# Reading Substitutions in a Minibinder Against a Rhomboid Protein

The target is a peptidase S54 rhomboid domain-containing protein from Saprolegniaceae.

Target sequence: MGSHNYSSAEYEYLVTQPQYSSRLLKSSCLTALSAFSAAKKDLWSCSLVATLVLLTSINYWRHPTMGWRRNMDMVAVAGGLVYHMYLSLSCEVQFYQYLYYALMAKSVFCYFKSITCPNKSISYLWHIGMHAVGNLGTLALYVGLARSLEG

Starting minibinder: EEEKDLEDVGKMIEANKEIDKQLEKVEKAADKAQENGNSPELLAEVDREVDKLFALAFSKTFSIIEAK

Structure prediction before any mutation:
Amino acid sequence: MGSHNYSSAEYEYLVTQPQYSSRLLKSSCLTALSAFSAAKKDLWSCSLVATLVLLTSINYWRHPTMGWRRNMDMVAVAGGLVYHMYLSLSCEVQFYQYLYYALMAKSVFCYFKSITCPNKSISYLWHIGMHAVGNLGTLALYVGLARSLEG
Amino acid sequence: EEEKDLEDVGKMIEANKEIDKQLEKVEKAADKAQENGNSPELLAEVDREVDKLFALAFSKTFSIIEAK
């Protein structure tokens, strides 16, 4: 058994099915909504960061291969997290700041579920959950940051 | 203003709870499918639960964006 070749074929079969590509595209659309929300609130650096995460997600689903493309998307999300956490120190409305922290903690929990899930065929679904909860968290932060600028 | 902020925070908390609950449903459906040889019926159930997850995420995201 050529394990690296067999693994690549197995991964490509799984991610080439139209329904899985559609789900990866839907995940990218959530990130696009976050970038749009940031732009509406004149948070252009946040919008840029969310757009960069979107581009790495599109790169992944364009060529849905196992390994570095998935890892690149995860690295981009981690970098975006660090930037957004830096900005969260400027959020003067504590309700949104604490909500952001709670949602990001749940996003990290989803990541943990993705790496400990015994069913490897669905571990990427917890990765999608990580993105969904994380984007909800960034929406909370954007409302709080926009409120801080208005006040 | 503070009442509106509490309402918005409450909507986001409820969205998170619904998303988390739906993630658990997806995991349970997927585990059931794997335990039963990934039959087409059970894989279809997984697909339905995943579609529900995305529908929930989008509907909650739009609701939060529209609140402003």
């Amino acid at each position: 058994m050529g394990s690296h070749n067999y693994s690549s074929a197995e991964y490509e079969y799984l991610v080439t099915q139209p329904q899985y590509s559609s789900r990866l595209l839907k995940s990218s659309c959530l990130t696009a909504l976050s970038a749009f929300s940031a732009a509406k609130k004149d948070l252009w650096s946040c919008s840029l960061v969310a757009t960069l995460v979107l581009l790495t997600s599109i790169n992944y689903w364009r060529h849905p291969t196992m390994g570095w493309r998935r890892n690149m998307d995860m690295v981009a999300v981690a970098g975006g997290l660090v930037y957004h956490m830096y900005l969260s120190l400027s959020c003067e409305v504590q309700f949104y700041q604490y909500l952001y922290y709670a949602l990001m903690a749940k996003s990290v929990f989803c990541y943990f579920k993705s790496i400990t899930c015994p069913n490897k065929s669905i571990s990427y679904l917890w990765h999608i959950g990580m993105h969904a909860v994380g984007n909800l968290g960034t929406l909370a932060l954007y409302v709080g940051l926009a409120r801080s600028l208005e006040g | 203003e503070e009442e509106k902020d509490l309402e918005d925070v409450g909507k986001m908390i409820e969205a998170n709870k619904e998303i988390d609950k739906q993630l658990e449903k997806v995991e349970k459906a997927a585990d059931k499918a794997q335990e039963n040889g990934n039959s087409p019926e059970l894989l279809a159930e997984v697909d339905r639960e995943v579609d529900k997850l995305f529908a929930l995420a989008f509907s909650k995201t739009f609701s939060i964006i529209e609140a402003k």

Every structure and every change in binding described here is a computer prediction, with no laboratory measurement behind it.

## Variant 1

Asn16, on the binder's first helix, lies against the target's Leu103 and Lys106. Might Asn16→Gly be expected to weaken binding?

No; predicted binding is similar, and the starting design stays. Gly16 only grazes the target's Leu136, so the asparagine's contacts appear to contribute little.

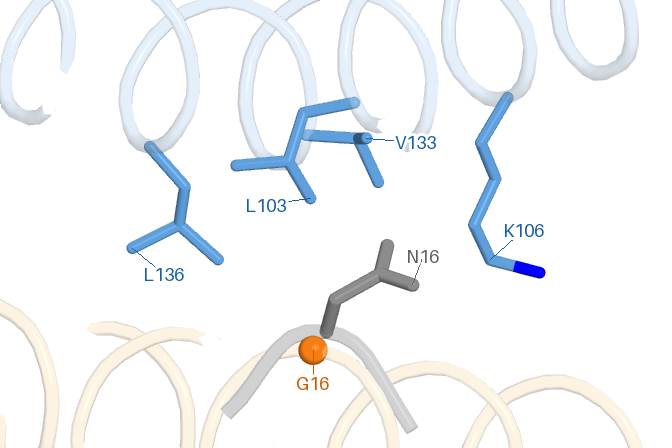
Asn16→Gly, with the old side chain in gray, the new residue in orange, and target residues including Leu103, Lys106 and Leu136 in blue. Throughout, dashed lines are the polar contacts of just the one model drawn; the text counts only contacts that most of the models share.

## Variant 2

Farther along that helix, Glu27 forms a salt bridge with the target's Lys113 and rests on its Trp126. Is the Glu27→Ile variant a better binder, a worse one, or equivalent?

A far better one, by prediction, and it becomes the best design so far. Ile27 gives up the salt bridge and lies against both Leu125 and Trp126 of the target. This nonpolar patch probably prefers a hydrocarbon to a carboxylate, which is costly to strip of water.

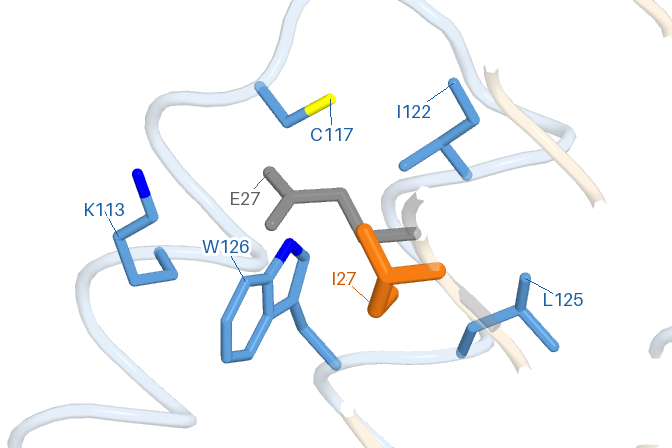
Glu27→Ile beside the target's Lys113, Leu125 and Trp126.

## Variant 3

The binder's Val26 contacts the target's Leu125, while its terminal Lys68 brushes the target's Lys40 and Lys41. Do Val26→Ala and Lys68→Asp improve recognition?

Yes, modelled recognition improves, and both are carried forward. Ala26 scarcely reaches Leu125, and Asp68 forms a salt bridge with Lys41. Placing an acid beside two lysines is a plausible explanation, although the substitutions cannot be credited separately.

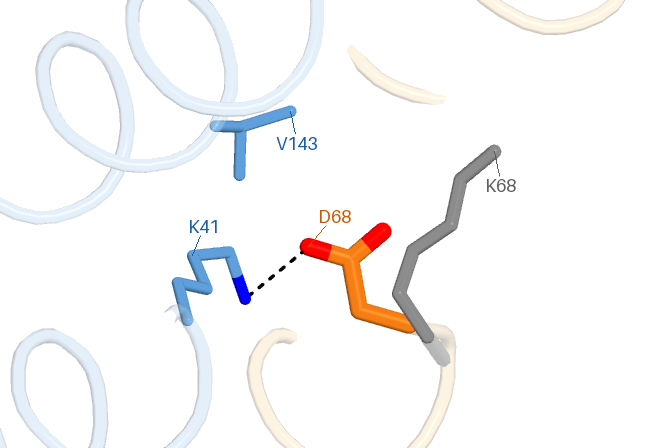
Lys68→Asp with the target's Lys41 and Val143.

## Variant 4

The binder's Met12 meets the target's Leu99, Ala140 and Val143, and Ala57, on the binder's second helix, meets the target's Leu30. Suppose someone claims that Met12→Ile with Ala57→Thr beats the best design so far. Do you agree?

Disagree; the prediction is about equal, and neither is kept. Ile12 holds Leu99 and Ala140 but loses Val143, while Thr57 adds the target's Ala132. These modest changes in shape seem tolerated.

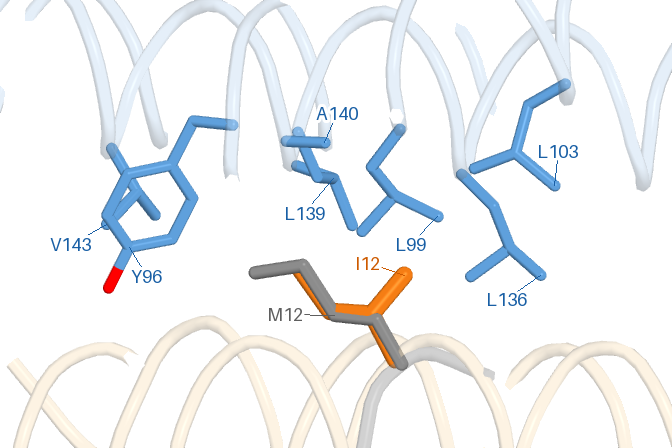
Met12→Ile among the target's Leu99, Ala140 and Val143.

## Variant 5

Glu1, at the binder's tip, pairs with the target's Arg147. On the second helix, Asp47 pairs with the target's Arg23 and hydrogen-bonds to its Gln19. Might Glu1→Ser with Asp47→Gly bind more poorly?

No; it is expected to bind better, and both substitutions stay. The new residues only skim those arginines, and both salt bridges are gone. The contacts do not explain the gain.

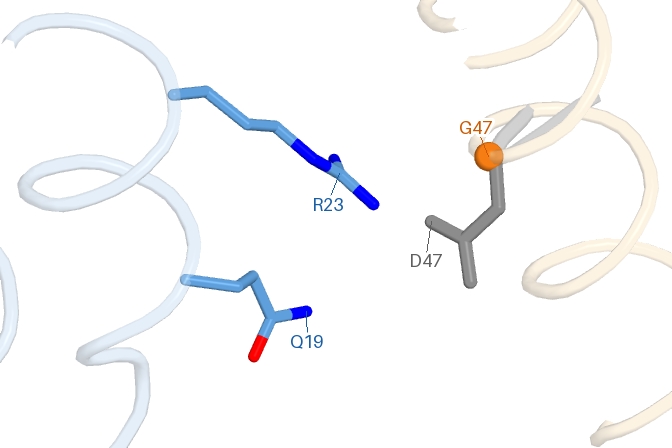
Asp47→Gly near the target's Gln19 and Arg23.

## Variant 6

The binder's Asn16 hydrogen-bonds to the target's Lys106, Ile27 and more faintly Ala30 meet the target's Ile122 and Leu125, and Phe58 covers the target's Cys29, Leu30 and Leu33. Evaluate Asn16→Tyr, Ile27→Phe, Ala30→Thr and Phe58→Ile together: better, worse, or equivalent?

Equivalent, as computed, so none is adopted. Tyr16 adds the target's Val133, Phe27 keeps the isoleucine's partners, and Thr30 settles against the target's Ser121 and Ile122. Ile58 reaches only Leu33. Gains on the first helix may offset losses on the second.

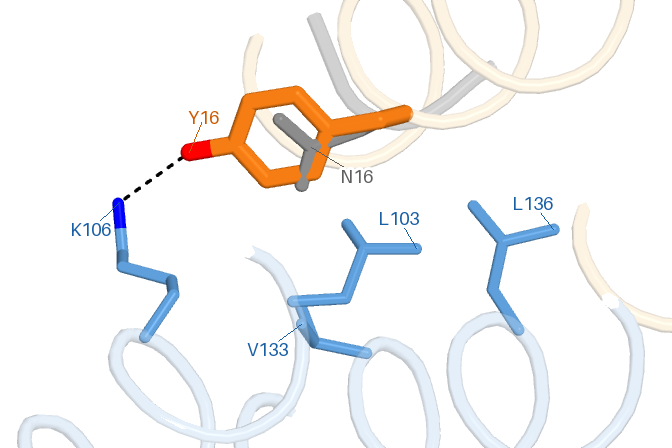
Asn16→Tyr with the target's Leu103, Lys106 and Val133.

## Variant 7

The binder's Leu23 rests on the target's Leu125 and Trp126, and Val50 on the target's Arg23. Near the binder's end, Ile65 fits among the target's Leu33, Phe36, Ser37 and Leu139, and Asp68 pairs with the target's Lys41. Do Leu23→Tyr, Val50→Gln, Ile65→Tyr and Asp68→Glu improve recognition?

No, predicted recognition is far worse, and all are dropped. Tyr23 keeps the same partners and Gln50 shifts to Leu125, but Tyr65 loses both leucines and Glu68 loses the salt bridge. Tyrosine may be too bulky at 65, though any of the four could contribute.

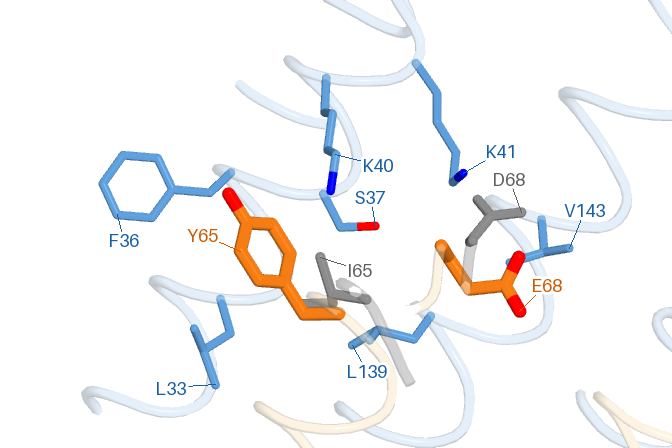
Ile65→Tyr and Asp68→Glu with the target's Leu33, Phe36, Lys41 and Leu139.

## Variant 8

Phe54, midway along the binder's second helix, lies across the target's Arg23, Lys26, Ser27 and Ile128; the binder's Asn16 still bonds to the target's Lys106. The claim is that Asn16→Asp with Phe54→Glu makes a better binder. Agree or disagree?

Disagree; modelled binding is about equal, and the pair is set aside. Asp16 forms a salt bridge with Lys106, and Glu54 bridges Arg23 and Lys26 while still touching Ile128. The charge pairs may only repay the cost of desolvating the acids and losing the ring.

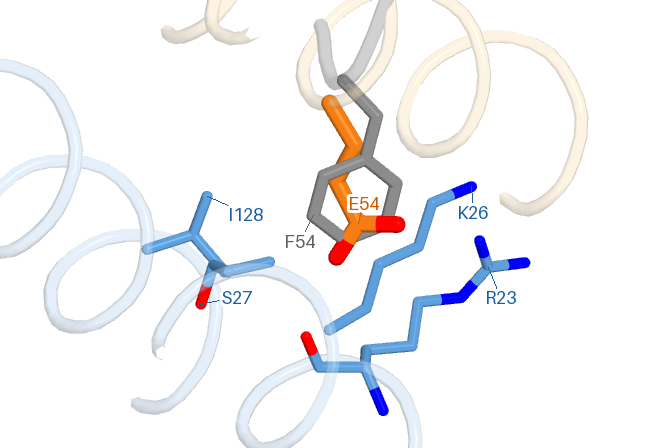
Phe54→Glu facing the target's Arg23, Lys26, Ser27 and Ile128.

## Variant 9

On the binder's first helix, Leu23 meets the target's Leu125 and Trp126, and Gln34 hydrogen-bonds to the target's Asn119 and Ser121. Might shortening both, with Leu23→Val and Gln34→Ser, weaken binding?

No; similar binding is expected, and the best design so far stands. Val23 makes only slight contact with the target's Leu125 and Gly129, and Ser34 retains the bond to Asn119. Both positions appear to have some slack.

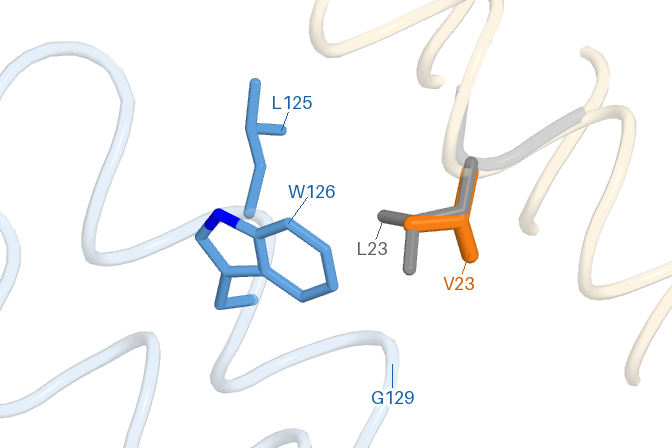
Leu23→Val near the target's Leu125, Trp126 and Gly129.

## Variant 10

On the same helix, Asp20 forms a salt bridge with the target's Lys106, and Ala30 sits just within reach of the target's Ser121, Ile122 and Leu125. How would you rate Asp20→Asn with Ala30→Arg: better, worse, or equivalent?

Far worse, in the prediction, and neither is kept. The binder cannot be placed reliably, so there are no new contacts to interpret. Losing the charge pair, crowding an arginine into a small space, or both could be responsible.

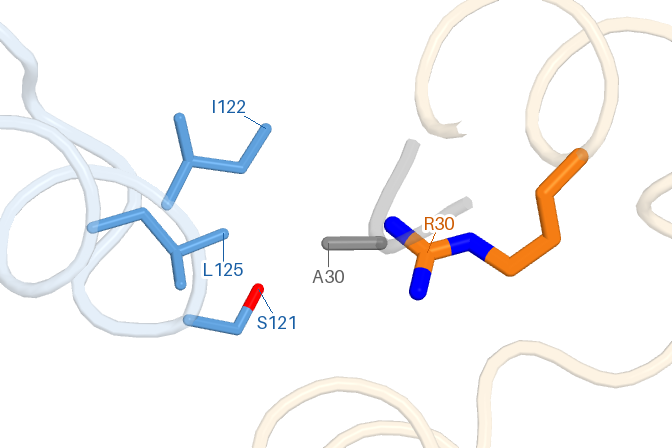
Ala30→Arg, with the variant laid onto the earlier design's pose beside the target's Ser121, Ile122 and Leu125.

## Variant 11

The binder's Leu6, Met12 and Phe58 cover nonpolar target surface around Phe95, Leu99 and Leu30 respectively, and its Asp68 pairs with the target's Lys41. Do Leu6→Val, Met12→His, Phe58→Asp and Asp68→Glu confer better recognition?

No, computed recognition falls sharply, and the set is discarded. Val6 has no consistent partner, and Asp58 touches only the target's Lys26. His12 stays by Leu99 and hydrogen-bonds to the target's backbone at Leu136, while Glu68 keeps the salt bridge. Putting polar groups on two greasy patches is a likely cost.

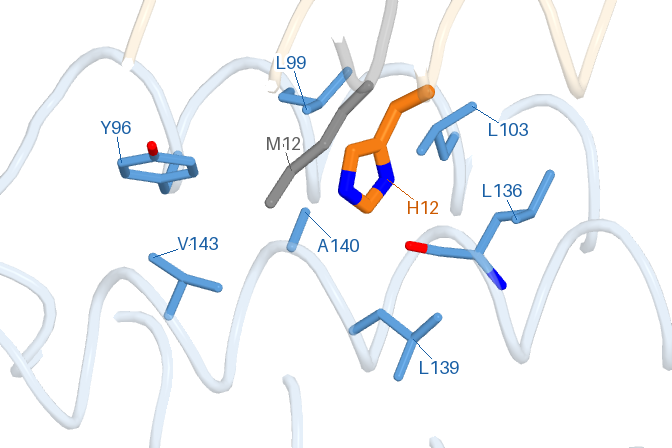
Met12→His among the target's Leu99, Leu136, Leu139 and Ala140.

## Variant 12

The binder's Ser1 grazes the target's Arg147 and Glu2 meets the target's Phe95, while Phe54 and Phe58 line the target helix running from Arg23 to Leu33. Would you agree that Ser1→Ala, Glu2→Ala, Phe54→Tyr and Phe58→Leu together beat the best design so far?

The prediction disagrees: binding is worse, and none is retained. Neither alanine holds a contact. Tyr54 keeps the ring's partners and adds a hydrogen bond to the backbone of Arg23, but Leu58 touches only the target's Leu30. Thinner coverage may matter, though Ile58 also covers less in variant 6 without an overall loss.

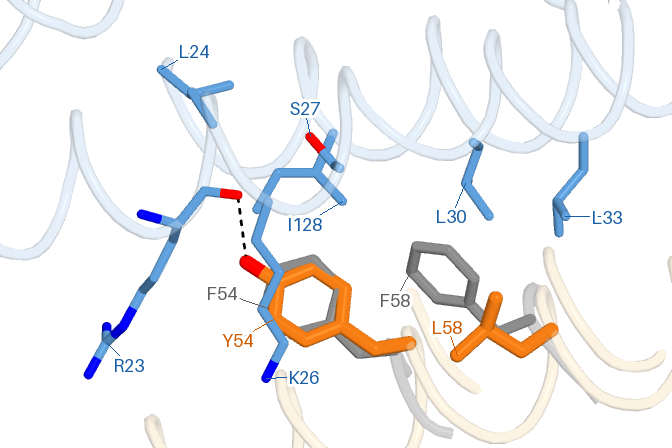
Phe54→Tyr and Phe58→Leu along the target's Arg23, Lys26, Leu30 and Leu33.

## Variant 13

Along the binder's first helix, Lys4 brushes the target's Tyr96, Asn16 bonds to the target's Lys106, and Ala26 and Ile27 share the target's Leu125. Might Lys4→Trp, Asn16→Asp, Ala26→Val and Ile27→Arg give a poorer binder?

Yes, far poorer binding is expected, and the variant is dropped. The binder adopts a different pose, with Trp4 on the target's Cys29, Asp16 paired with the target's Lys40, and Val26 and Arg27 on the target's Phe95. Arg27 also nears a like charge, the target's Arg147. Given variant 2, losing the nonpolar residue at 27 is a reasonable suspect, but it is not isolated here.

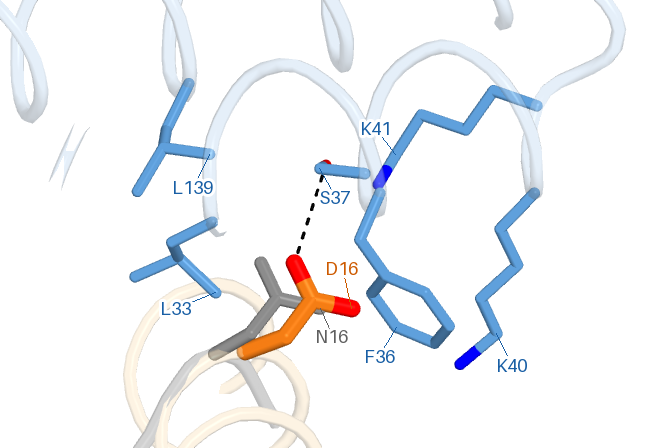
Asn16→Asp, with the old binder laid onto the new pose near the target's Phe36, Ser37 and Lys40.

## Variant 14

The binder's Asp8 and Asp31 touch the target's Tyr96 and Ile122 respectively, Gln34 bonds to the target's Asn119 and Ser121, and Phe54 lies over the target's Arg23 and Lys26. Evaluate Asp8→Leu, Asp31→Glu, Gln34→Asn and Phe54→Glu: better, worse, or equivalent?

Better, by prediction, and all four are carried forward. Leu8 finds the target's Val143, Glu31 hardly reaches Ile122, Asn34 keeps the bond to Ser121, and Glu54 forms salt bridges with Arg23 and Lys26. Since Glu54 brings no net gain alongside Asp16 in variant 8, the new nonpolar contact at 8 may contribute, though the credit cannot be divided.

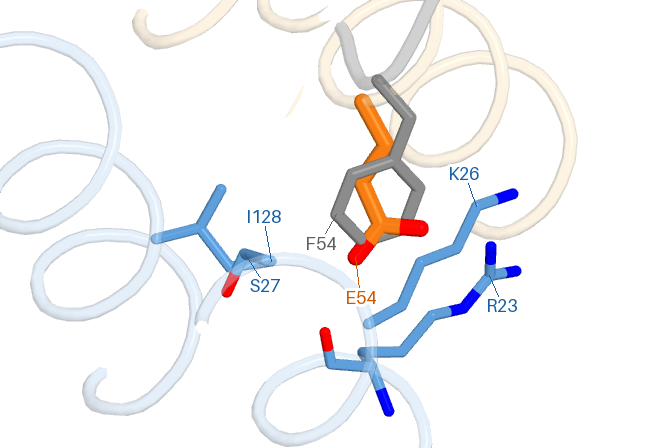
Phe54→Glu with the target's Arg23, Lys26 and Ile128.

## Variant 15

The binder's Glu54 now bridges the target's Arg23 and Lys26, and one turn along, Phe58 covers the target's Lys26, Cys29, Leu30 and Leu33. Do Glu54→Gln and Phe58→Met improve recognition?

No, modelled recognition worsens, so Glu54 and Phe58 remain. Gln54 trades the salt bridges for hydrogen bonds to the target's Ser27 and the backbone of Arg23. Met58 holds only the two leucines. Lost charge pairing and reduced coverage could each play a part.

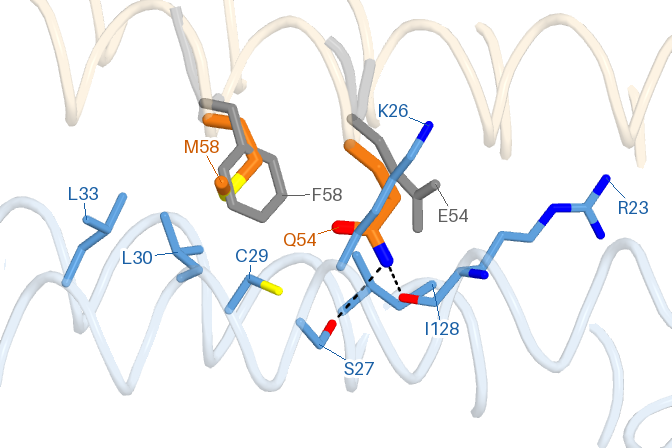
Glu54→Gln and Phe58→Met with the target's Arg23, Lys26, Ser27, Leu30 and Leu33.

## Variant 16

The binder's Met12 sits among the target's Leu99, Leu139 and Ala140, and Phe58 still spans the target from Lys26 to Leu33. Take the claim that Met12→Asp with Phe58→Met improves binding. Agree or disagree?

Disagree; predicted binding is worse, and neither is adopted. Asp12 lies against the target's Leu99 and Leu136, probably poor surroundings for a charge. Met58 again covers less, and the binder's Glu54 loses its salt bridges. Because Met58 also appears in variant 15, Asp12 cannot take the blame alone.

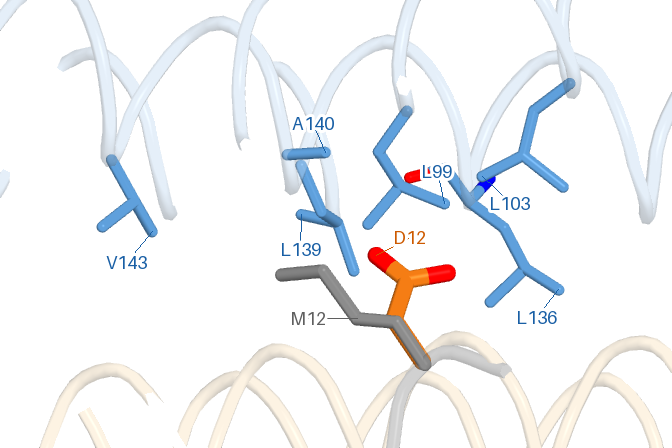
Met12→Asp among the target's Leu99, Leu136, Leu139 and Ala140.

## Variant 17

Ile19, on the binder's first helix, touches the target's Ala132, and Ala57, on the second, touches the target's Leu30. Might Ile19→Val with Ala57→Met bind more poorly?

No; computed binding is similar, and the best design so far is unchanged. Val19 draws back from Ala132, while Met57 spreads over the target's Ser27, Leu30, Ile128 and Ala132. The longer side chain may make up for the shorter one.

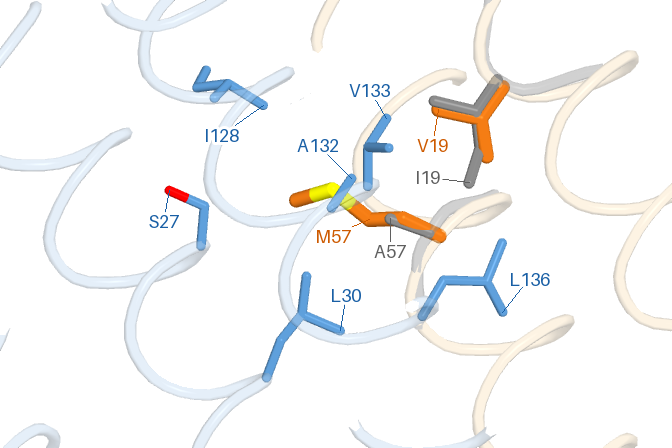
Ala57→Met and Ile19→Val with the target's Ser27, Leu30, Ile128 and Ala132.

## What does this target want from a binder?

The best design overall is variant 14, predicted to bind far better than the start. It carries Glu1→Ser, Asp8→Leu, Val26→Ala, Glu27→Ile, Asp31→Glu, Gln34→Asn, Asp47→Gly, Phe54→Glu and Lys68→Asp.

Its sequence: SEEKDLELVGKMIEANKEIDKQLEKAIKAAEKANENGNSPELLAEVGREVDKLEALAFSKTFSIIEAD

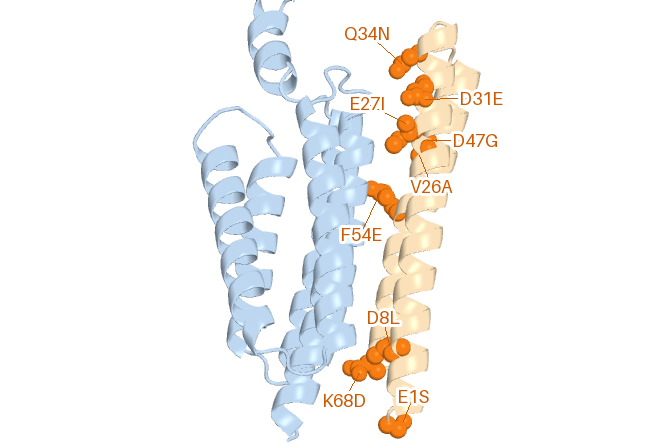
The final complex, with the target in pale blue, the binder in pale orange, and side chains that differ from the start as orange spheres.

The predictions favor two helices that present a largely nonpolar face. The clearest preference is for a hydrophobic side chain at binder position 27, against the target's Leu125 and Trp126. The remaining evidence comes mostly from grouped substitutions and is less certain. It favors nonpolar residues at binder positions 8 and 12, facing the target's Val143 and Leu99, along with phenylalanine at 58 and isoleucine at 65, on either side of the target's Leu33.

Around that face, the favored design sets acids opposite the target's basic residues: binder Asp20 at target Lys106, binder Glu54 at target Arg23 and Lys26, and binder Asp68 at target Lys41. Not every salt bridge is worth keeping, since predicted binding improves in the variants that remove those at binder positions 1, 27 and 47. Positions 16, 34 and 57 appear fairly tolerant.

The predictions disfavor variants that put charge at binder positions 12, 27 or 58, that introduce arginine at 30 while neutralizing Asp20, or that include a bulky tyrosine at 65.